Designing a nanobody against a four-helix bundle copper-binding protein

Our target is a copper-binding protein from Lewinellaceae, folded as a bundle of four helices. The site lies along its helices, where a hydrophobic patch is bordered by charged side chains, most of them acidic.

Here is the target: MPAPITPAYTEYLVRCRACLGMCRHCLEETTPEEACHESLPDVILALEVATILIELRSEEAYDKLRSCAEACAFSATNWEEYAHPFTRQCASACRMVFDYWCANADTISTIC

And here is the starting nanobody: EVQLVESGGGLVQAGGSLRLSCVASGIISKHSTMAWYRQPPGNERDWVATINYRRSALADSVKGRFTVSRDNAKNTLYLQMNSLEPEDTATYYCWDTDEQIWGQGTLVTVSS

Predicted complex (target, then binder):
């Protein structure tokens, strides 16, 4: 039996799943011509991989979560300037993932 | 009702190649994320690859040897497996995120 997911990783799952849901909703409500589509697939993929690896208790989970948090920060920065309400909601959710990473990670990302 | 059917598994000698297919019986959104997992005999299911509408990622253990792709017109997900090792022996499962469904699996056996 795999070990229980730690409280910290449980909090990452909550935030990553919320962010993922928001990003998928944004994808459904926008067109490919909108600039957010340049980074949406990267953020969605990163969130999916991170949640998968946390759920599987993979030793790769930490590194993939770090990469995910950094992708979230990059996209949130680019998305916060858009007027579209779904894009701003995605940016907020992504910011929450990155903020939690910065507060709780063993190694602080340079853009914290 | 959408169903996923994997095929292409079999017995192969170490160093060999196989191409797995996963065909959906119904319409799957081009924006849905699909994935390959594998379950080695007597072990837990592991993540192998994930692909969304524009990006893909592979587990570190298969990078450089496996490739994931999809053909949305054919509702088919592919896994090209090269340089196979005995450790790749597993039942391989296809997963679709939007429908939340698994395929029934296809067995890959790699002999030394």
């Amino acid at each position: 039996m795999p070990a229980p997911i730690t409280p910290a990783y449980t909090e990452y799952l909550v935030r990553c799943r919320a962010c993922l849901g928001m990003c998928r909703h944004c994808l459904e409500e926008t067109t490919p011509e909108e600039a957010c589509h340049e980074s949406l697939p990267d953020v969605i993929l990163a969130l999916e991989v991170a949640t998968i690896l946390i759920e599987l208790r993979s030793e790769e989970a930490y590194d993939k979560l770090r990469s995910c948090a950094e992708a979230c920060a990059f996209s949130a920065t680019n998305w916060e300037e858009y007027a579209h309400p779904f894009t701003r909601q995605c940016a907020s959710a992504c910011r929450m993932v990155f903020d939690y990473w910065c507060a709780n990670a063993d190694t602080i990302s340079t853009i914290c | 009702e959408v169903q996923l059917v994997e095929s292409g598994g079999g017995l192969v000698q170490a160093g060999g190649s196989l191409r797995l297919s996963c065909v959906a019986s119904g319409i799957i959104s081009k924006h849905s994320t699909m994935a390959w997992y594998r379950q080695p005999p007597g072990n837990e299911r592991d993540w192998v690859a994930t692909i969304n509408y524009r990006r893909s990622a592979l587990a570190d253990s298969v990078k450089g040897r496996f490739t994931v792709s999809r053909d949305n017109a054919k509702n088919t997900l592919y896994l090209q497996m090269n340089s196979l090792e005995p450790e790749d022996t597993a039942t391989y499962y296809c997963w679709d995120t939007d429908e939340q469904i698994w395929g029934q699996g296809t067995l890959v056996t790699v002999s030394s």

Numbering runs sequentially along each chain, not by an antibody scheme. The structures and binding effects, however plausible, are only computed predictions.

The target's patch includes Pro41, Ile44, Leu45, Val49, Ile52 and Leu53, with Asp42, Glu48, Glu60 and Lys64 around it. The nanobody meets it with CDR1, CDR2 and part of its framework. Every mutation is in the nanobody, and each variant is built on and compared with the best design so far, the template.

We begin with Ala57→Met in CDR2, where alanine touches target Leu45. When this is modeled, the complex is essentially unaffected, and the template stays. Methionine also reaches target Val49 and Lys64, but the extra contact brings no clear gain.

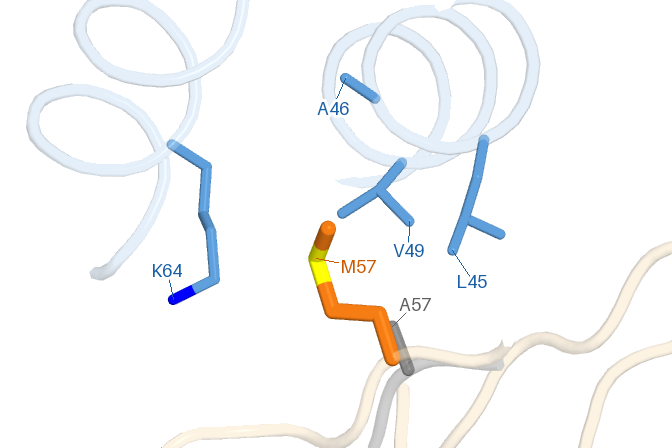
Ala57→Met, with the old side chain gray, the new one orange, and target Leu45, Ala46, Val49 and Lys64 blue. In every panel, a dashed line is a polar contact in that particular model; the discussion ignores those that don't recur across predictions.

Arg54→Gly removes a CDR2 side chain that lies against target Pro41 and hydrogen-bonds to the backbone of His37. This is predicted to make a better binder, which becomes the template. Glycine makes no lasting contact. Elsewhere, binder Asn52 gains a hydrogen bond to target Glu48, while binder His31 loses touch with target Leu27. Perhaps glycine's flexibility lets the loop settle more comfortably.

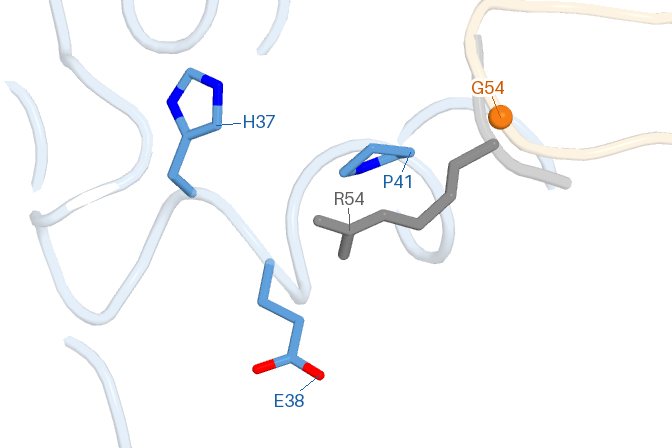
Arg54→Gly beside target His37, Glu38 and Pro41.

Next come Tyr53→Asp and Arg55→Tyr, on either side of that glycine. Tyr53 grazes target Pro41. Arg55 forms a salt bridge with target Asp42, hydrogen-bonds to the Glu38 backbone, and rests against Pro41 and Leu45. Here is the call: predicted binding is sharply down. The binder cannot be placed reliably, so there are no new contacts to read. Losing a positive charge and adding a negative one near an acidic surface could both hurt.

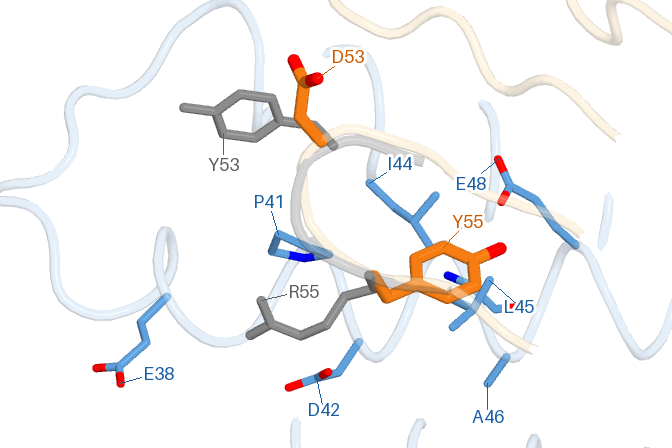
Tyr53→Asp and Arg55→Tyr laid onto the template's pose, near target Glu38, Pro41, Asp42 and Leu45.

Now take Thr33→Val in CDR1 with Asp98→Gln in CDR3. Thr33 hydrogen-bonds to target Glu48, while Asp98 has no regular partner on the target. In the model, the complex is destabilized. Valine still touches Glu48 but cannot make that bond, and Gln98 stays off the interface. This pair alone cannot tell us which is responsible.

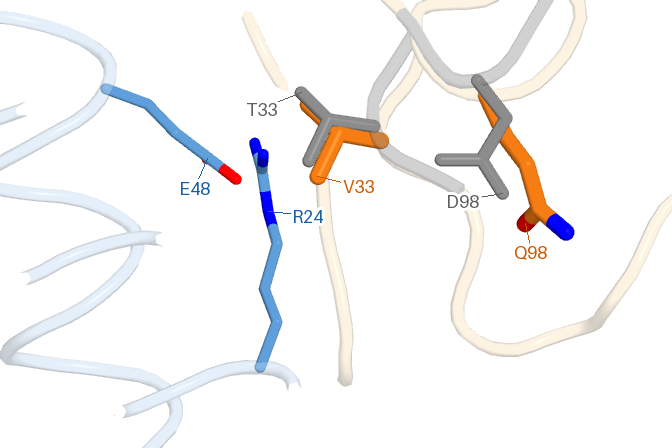
Thr33→Val and Asp98→Gln, with target Arg24 and Glu48.

Thr33→Val by itself changes only that partner of target Glu48. It is predicted to leave us a poorer binder. Again the contact survives without the hydrogen bond. Valine is nearly threonine's shape, with a methyl in place of the hydroxyl, so the hydroxyl is probably what the carboxylate favors.

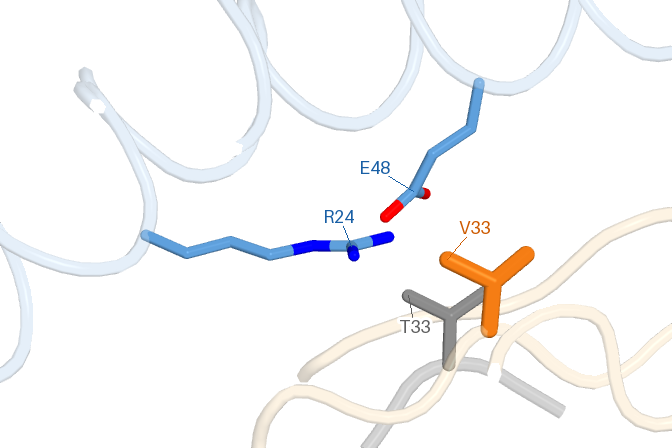
Thr33→Val beside target Arg24 and Glu48.

The same Thr33→Val, facing target Glu48, now comes with Met34→Leu, at a neighbor that does not engage the target. The computed verdict is that binding is down. Leu34 finds no partner either, and Val33 merely touches Glu48, so the missing hydrogen bond remains the simplest explanation.

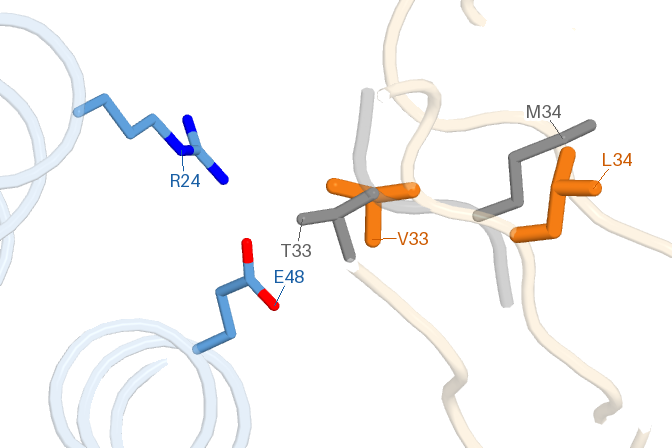
Thr33→Val and Met34→Leu, with target Arg24 and Glu48.

Back in CDR2 we have Tyr53→His with Ala57→Pro. The tyrosine brushes target Pro41, and the alanine sits against Leu45. When the pair is modeled, the complex is severely destabilized, and no dependable arrangement emerges. Proline restricts the backbone and removes an amide hydrogen, which might distort this segment, though histidine may share the blame.

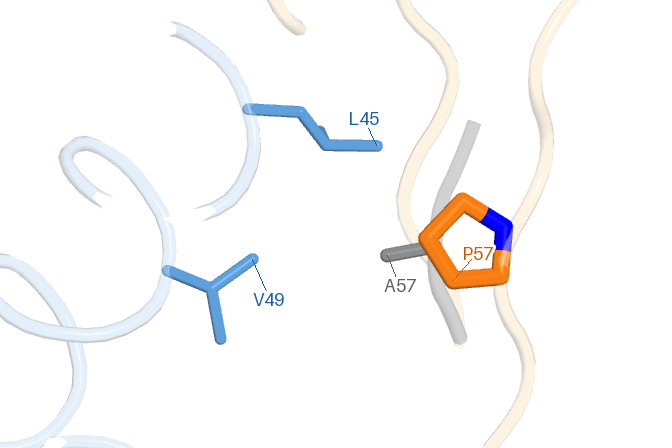
Ala57→Pro beside target Leu45 and Val49.

Arg55→His replaces the arginine that engages target Glu38, Pro41, Asp42 and Leu45. Against the template, we expect a far poorer binder. Histidine touches Pro41 and hydrogen-bonds to Asp42, but the salt bridge, the Glu38 backbone bond and the Leu45 contact are gone. Being shorter and mostly neutral, it probably lacks both the reach and the charge for this spot.

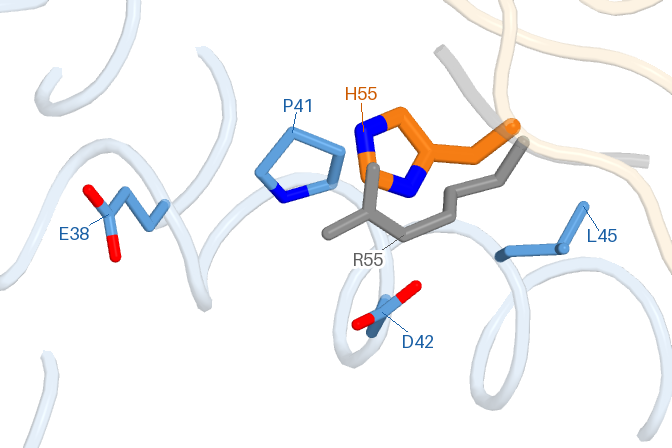
Arg55→His among target Glu38, Pro41, Asp42 and Leu45.

Next door, Ser56→Ala alters a residue that only skims target Leu45. The call is that predicted binding is flat, so we keep serine. Alanine skims Leu45 too, and binder Tyr53 picks up target Ile44. The serine hydroxyl seems to contribute little.

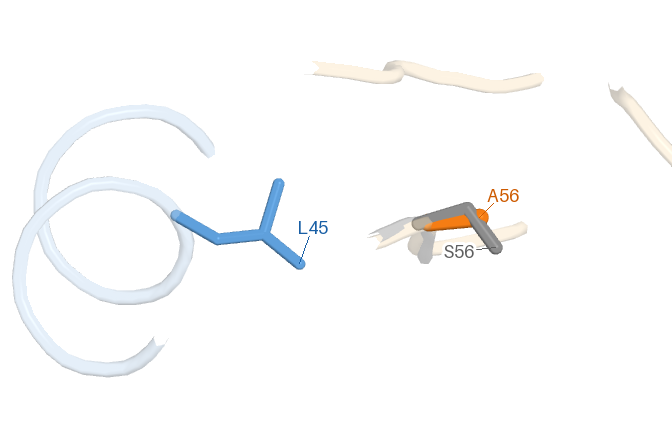
Ser56→Ala beside target Leu45.

Consider Thr50→Tyr with Ser56→Leu, both in CDR2. Thr50 sits against target Leu45, which Ser56 just reaches. Once modeled, the complex is greatly destabilized, with no trustworthy placement of the binder. Both replacements are larger, so crowding around Leu45 is a reasonable guess.

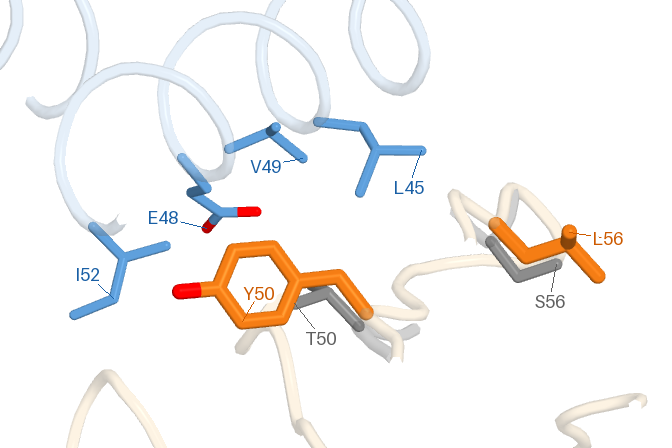
Thr50→Tyr and Ser56→Leu, with target Leu45, Glu48, Val49 and Ile52.

Another variant combines Thr33→Val, at the hydrogen bond to target Glu48, with Ser56→Ala, at the fringe of target Leu45. The prediction is a poorer binder. Both contacts persist, but the hydrogen bond is lost. Given how each mutation behaves alone, valine is the likely cause.

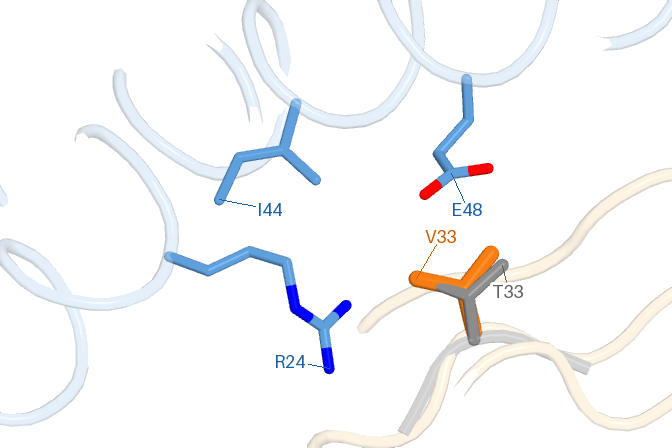
Thr33→Val near target Arg24, Ile44 and Glu48.

Tyr53→Phe takes the hydroxyl off the ring that grazes target Pro41. Here, computed binding is about level, and tyrosine stays. Phenylalanine sits more fully against Pro41, and binder His31 regains target Leu27, without evident benefit. This hydroxyl looks dispensable.

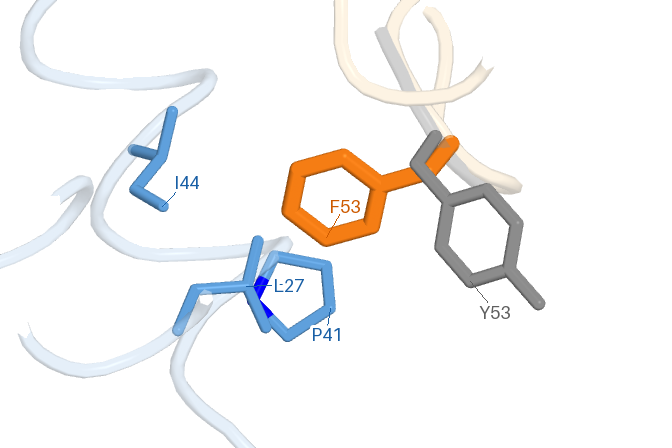
Tyr53→Phe near target Leu27, Pro41 and Ile44.

Now Arg55→Lys comes with Ser56→Ala, changing the salt-bridge partner of target Asp42 and the light contact with target Leu45. The modeled complex is destabilized. The binder docks differently, with Lys55 touching target Leu56 and hydrogen-bonding to its backbone, and binder Ala56 brushing that same leucine. Since Ser56→Ala alone is neutral, I suspect that positive charge is not enough, and that arginine's branched hydrogen-bonding head matters.

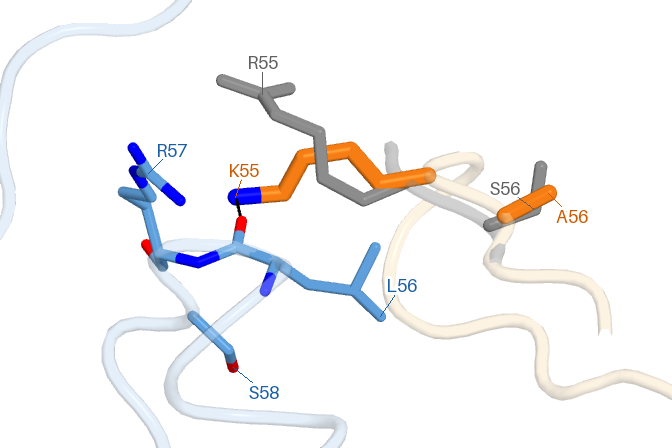
Arg55→Lys and Ser56→Ala, with the old binder laid onto the new pose, near target Leu56, Arg57 and Ser58.

Thr50→Tyr with Ser56→Ile revisits the firm and the faint contact with target Leu45. This is predicted to give a much poorer binder, whose position is too uncertain to interpret. Tyrosine is common to both such pairs and may be too bulky, but both also enlarge binder position 56, so we cannot separate the effects.

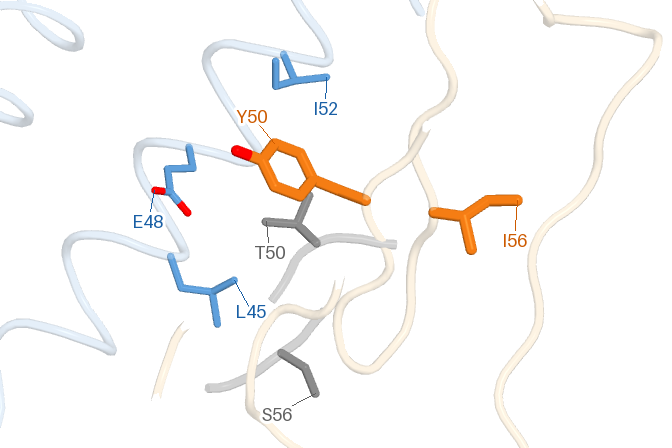
Thr50→Tyr and Ser56→Ile, with target Leu45, Glu48 and Ile52.

Then we have Asn52→Leu in CDR2 with Asp98→Gln. Asn52 hydrogen-bonds to target Glu48, and Asp98 makes no persistent contact. Here is the call: predicted binding is up, and both mutations enter the template. Leu52 nestles against target Pro41 and Ile44, while Gln98 remains unengaged. Binder His31 gains target Glu28, and binder Tyr37 loses target Leu56. The new hydrophobic contact plausibly outweighs the lost hydrogen bond, although leucine is not tested alone.

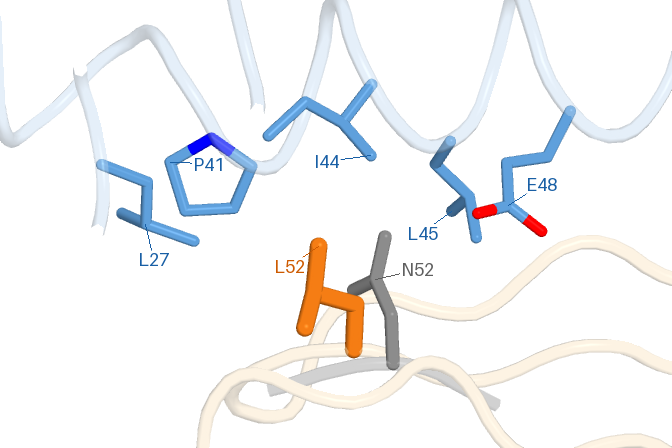
Asn52→Leu among target Leu27, Pro41, Ile44, Leu45 and Glu48.

Ala57→Met returns alongside Ala59→Ser, also in CDR2. Ala57 touches target Leu45, and Ala59 just reaches target Glu60. When these are modeled, the complex is stabilized, and both are kept. Methionine spans target Leu45, Val49 and Lys64, and serine hydrogen-bonds to Glu60. Methionine alone is neutral on the starting template, which suggests a role for the new bond, but the gain may depend on the pair or on the intervening mutations.

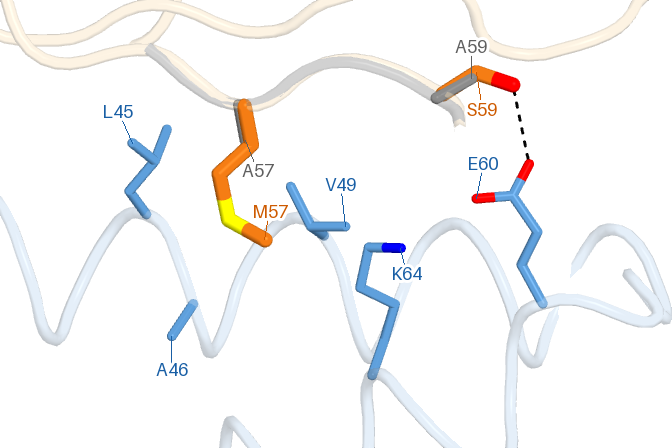
Ala57→Met and Ala59→Ser, with target Leu45, Val49, Glu60 and Lys64.

That variant is our best overall, carrying Asn52→Leu, Arg54→Gly, Ala57→Met, Ala59→Ser and Asp98→Gln. It is predicted to bind far better than the starting nanobody, and its interface is modeled with confidence.

Here is its sequence: EVQLVESGGGLVQAGGSLRLSCVASGIISKHSTMAWYRQPPGNERDWVATILYGRSMLSDSVKGRFTVSRDNAKNTLYLQMNSLEPEDTATYYCWDTQEQIWGQGTLVTVSS

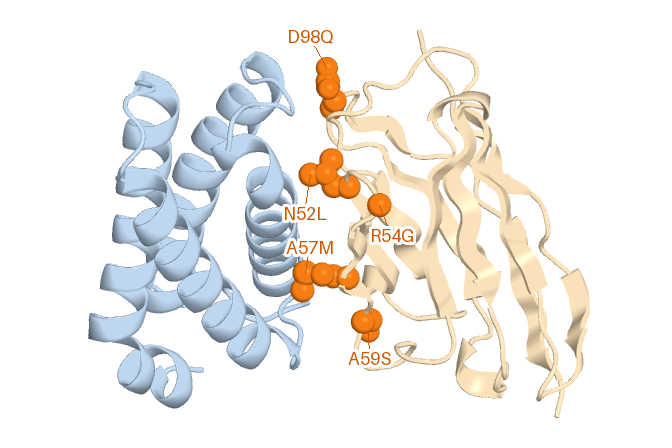
The final complex, with the target pale blue, the binder pale orange, and side chains that differ from the start as orange spheres.

So what does this target want? The predictions favor hydrophobic cover for its patch and well-matched polar partners around it. Binder Leu52 covers target Pro41 and Ile44, while binder Thr50 and Met57 cover target Leu45 and Val49. Framework Tyr37 and Trp47 meet the target around Ile52, and framework Asp60 pairs with target Lys64, though none of these three is varied.

Among the binder's polar positions, the predictions favor arginine at 55 for target Asp42, and serine at 59, alongside Met57, for target Glu60. They prefer threonine to valine at 33, beside target Glu48, although the final model shows that contact without its hydrogen bond. Glycine suits position 54, and either tyrosine or phenylalanine serves at 53. They argue against replacing Arg55, even with lysine, against adding bulk at 50 and 56 together, and against pairing histidine at 53 with proline at 57.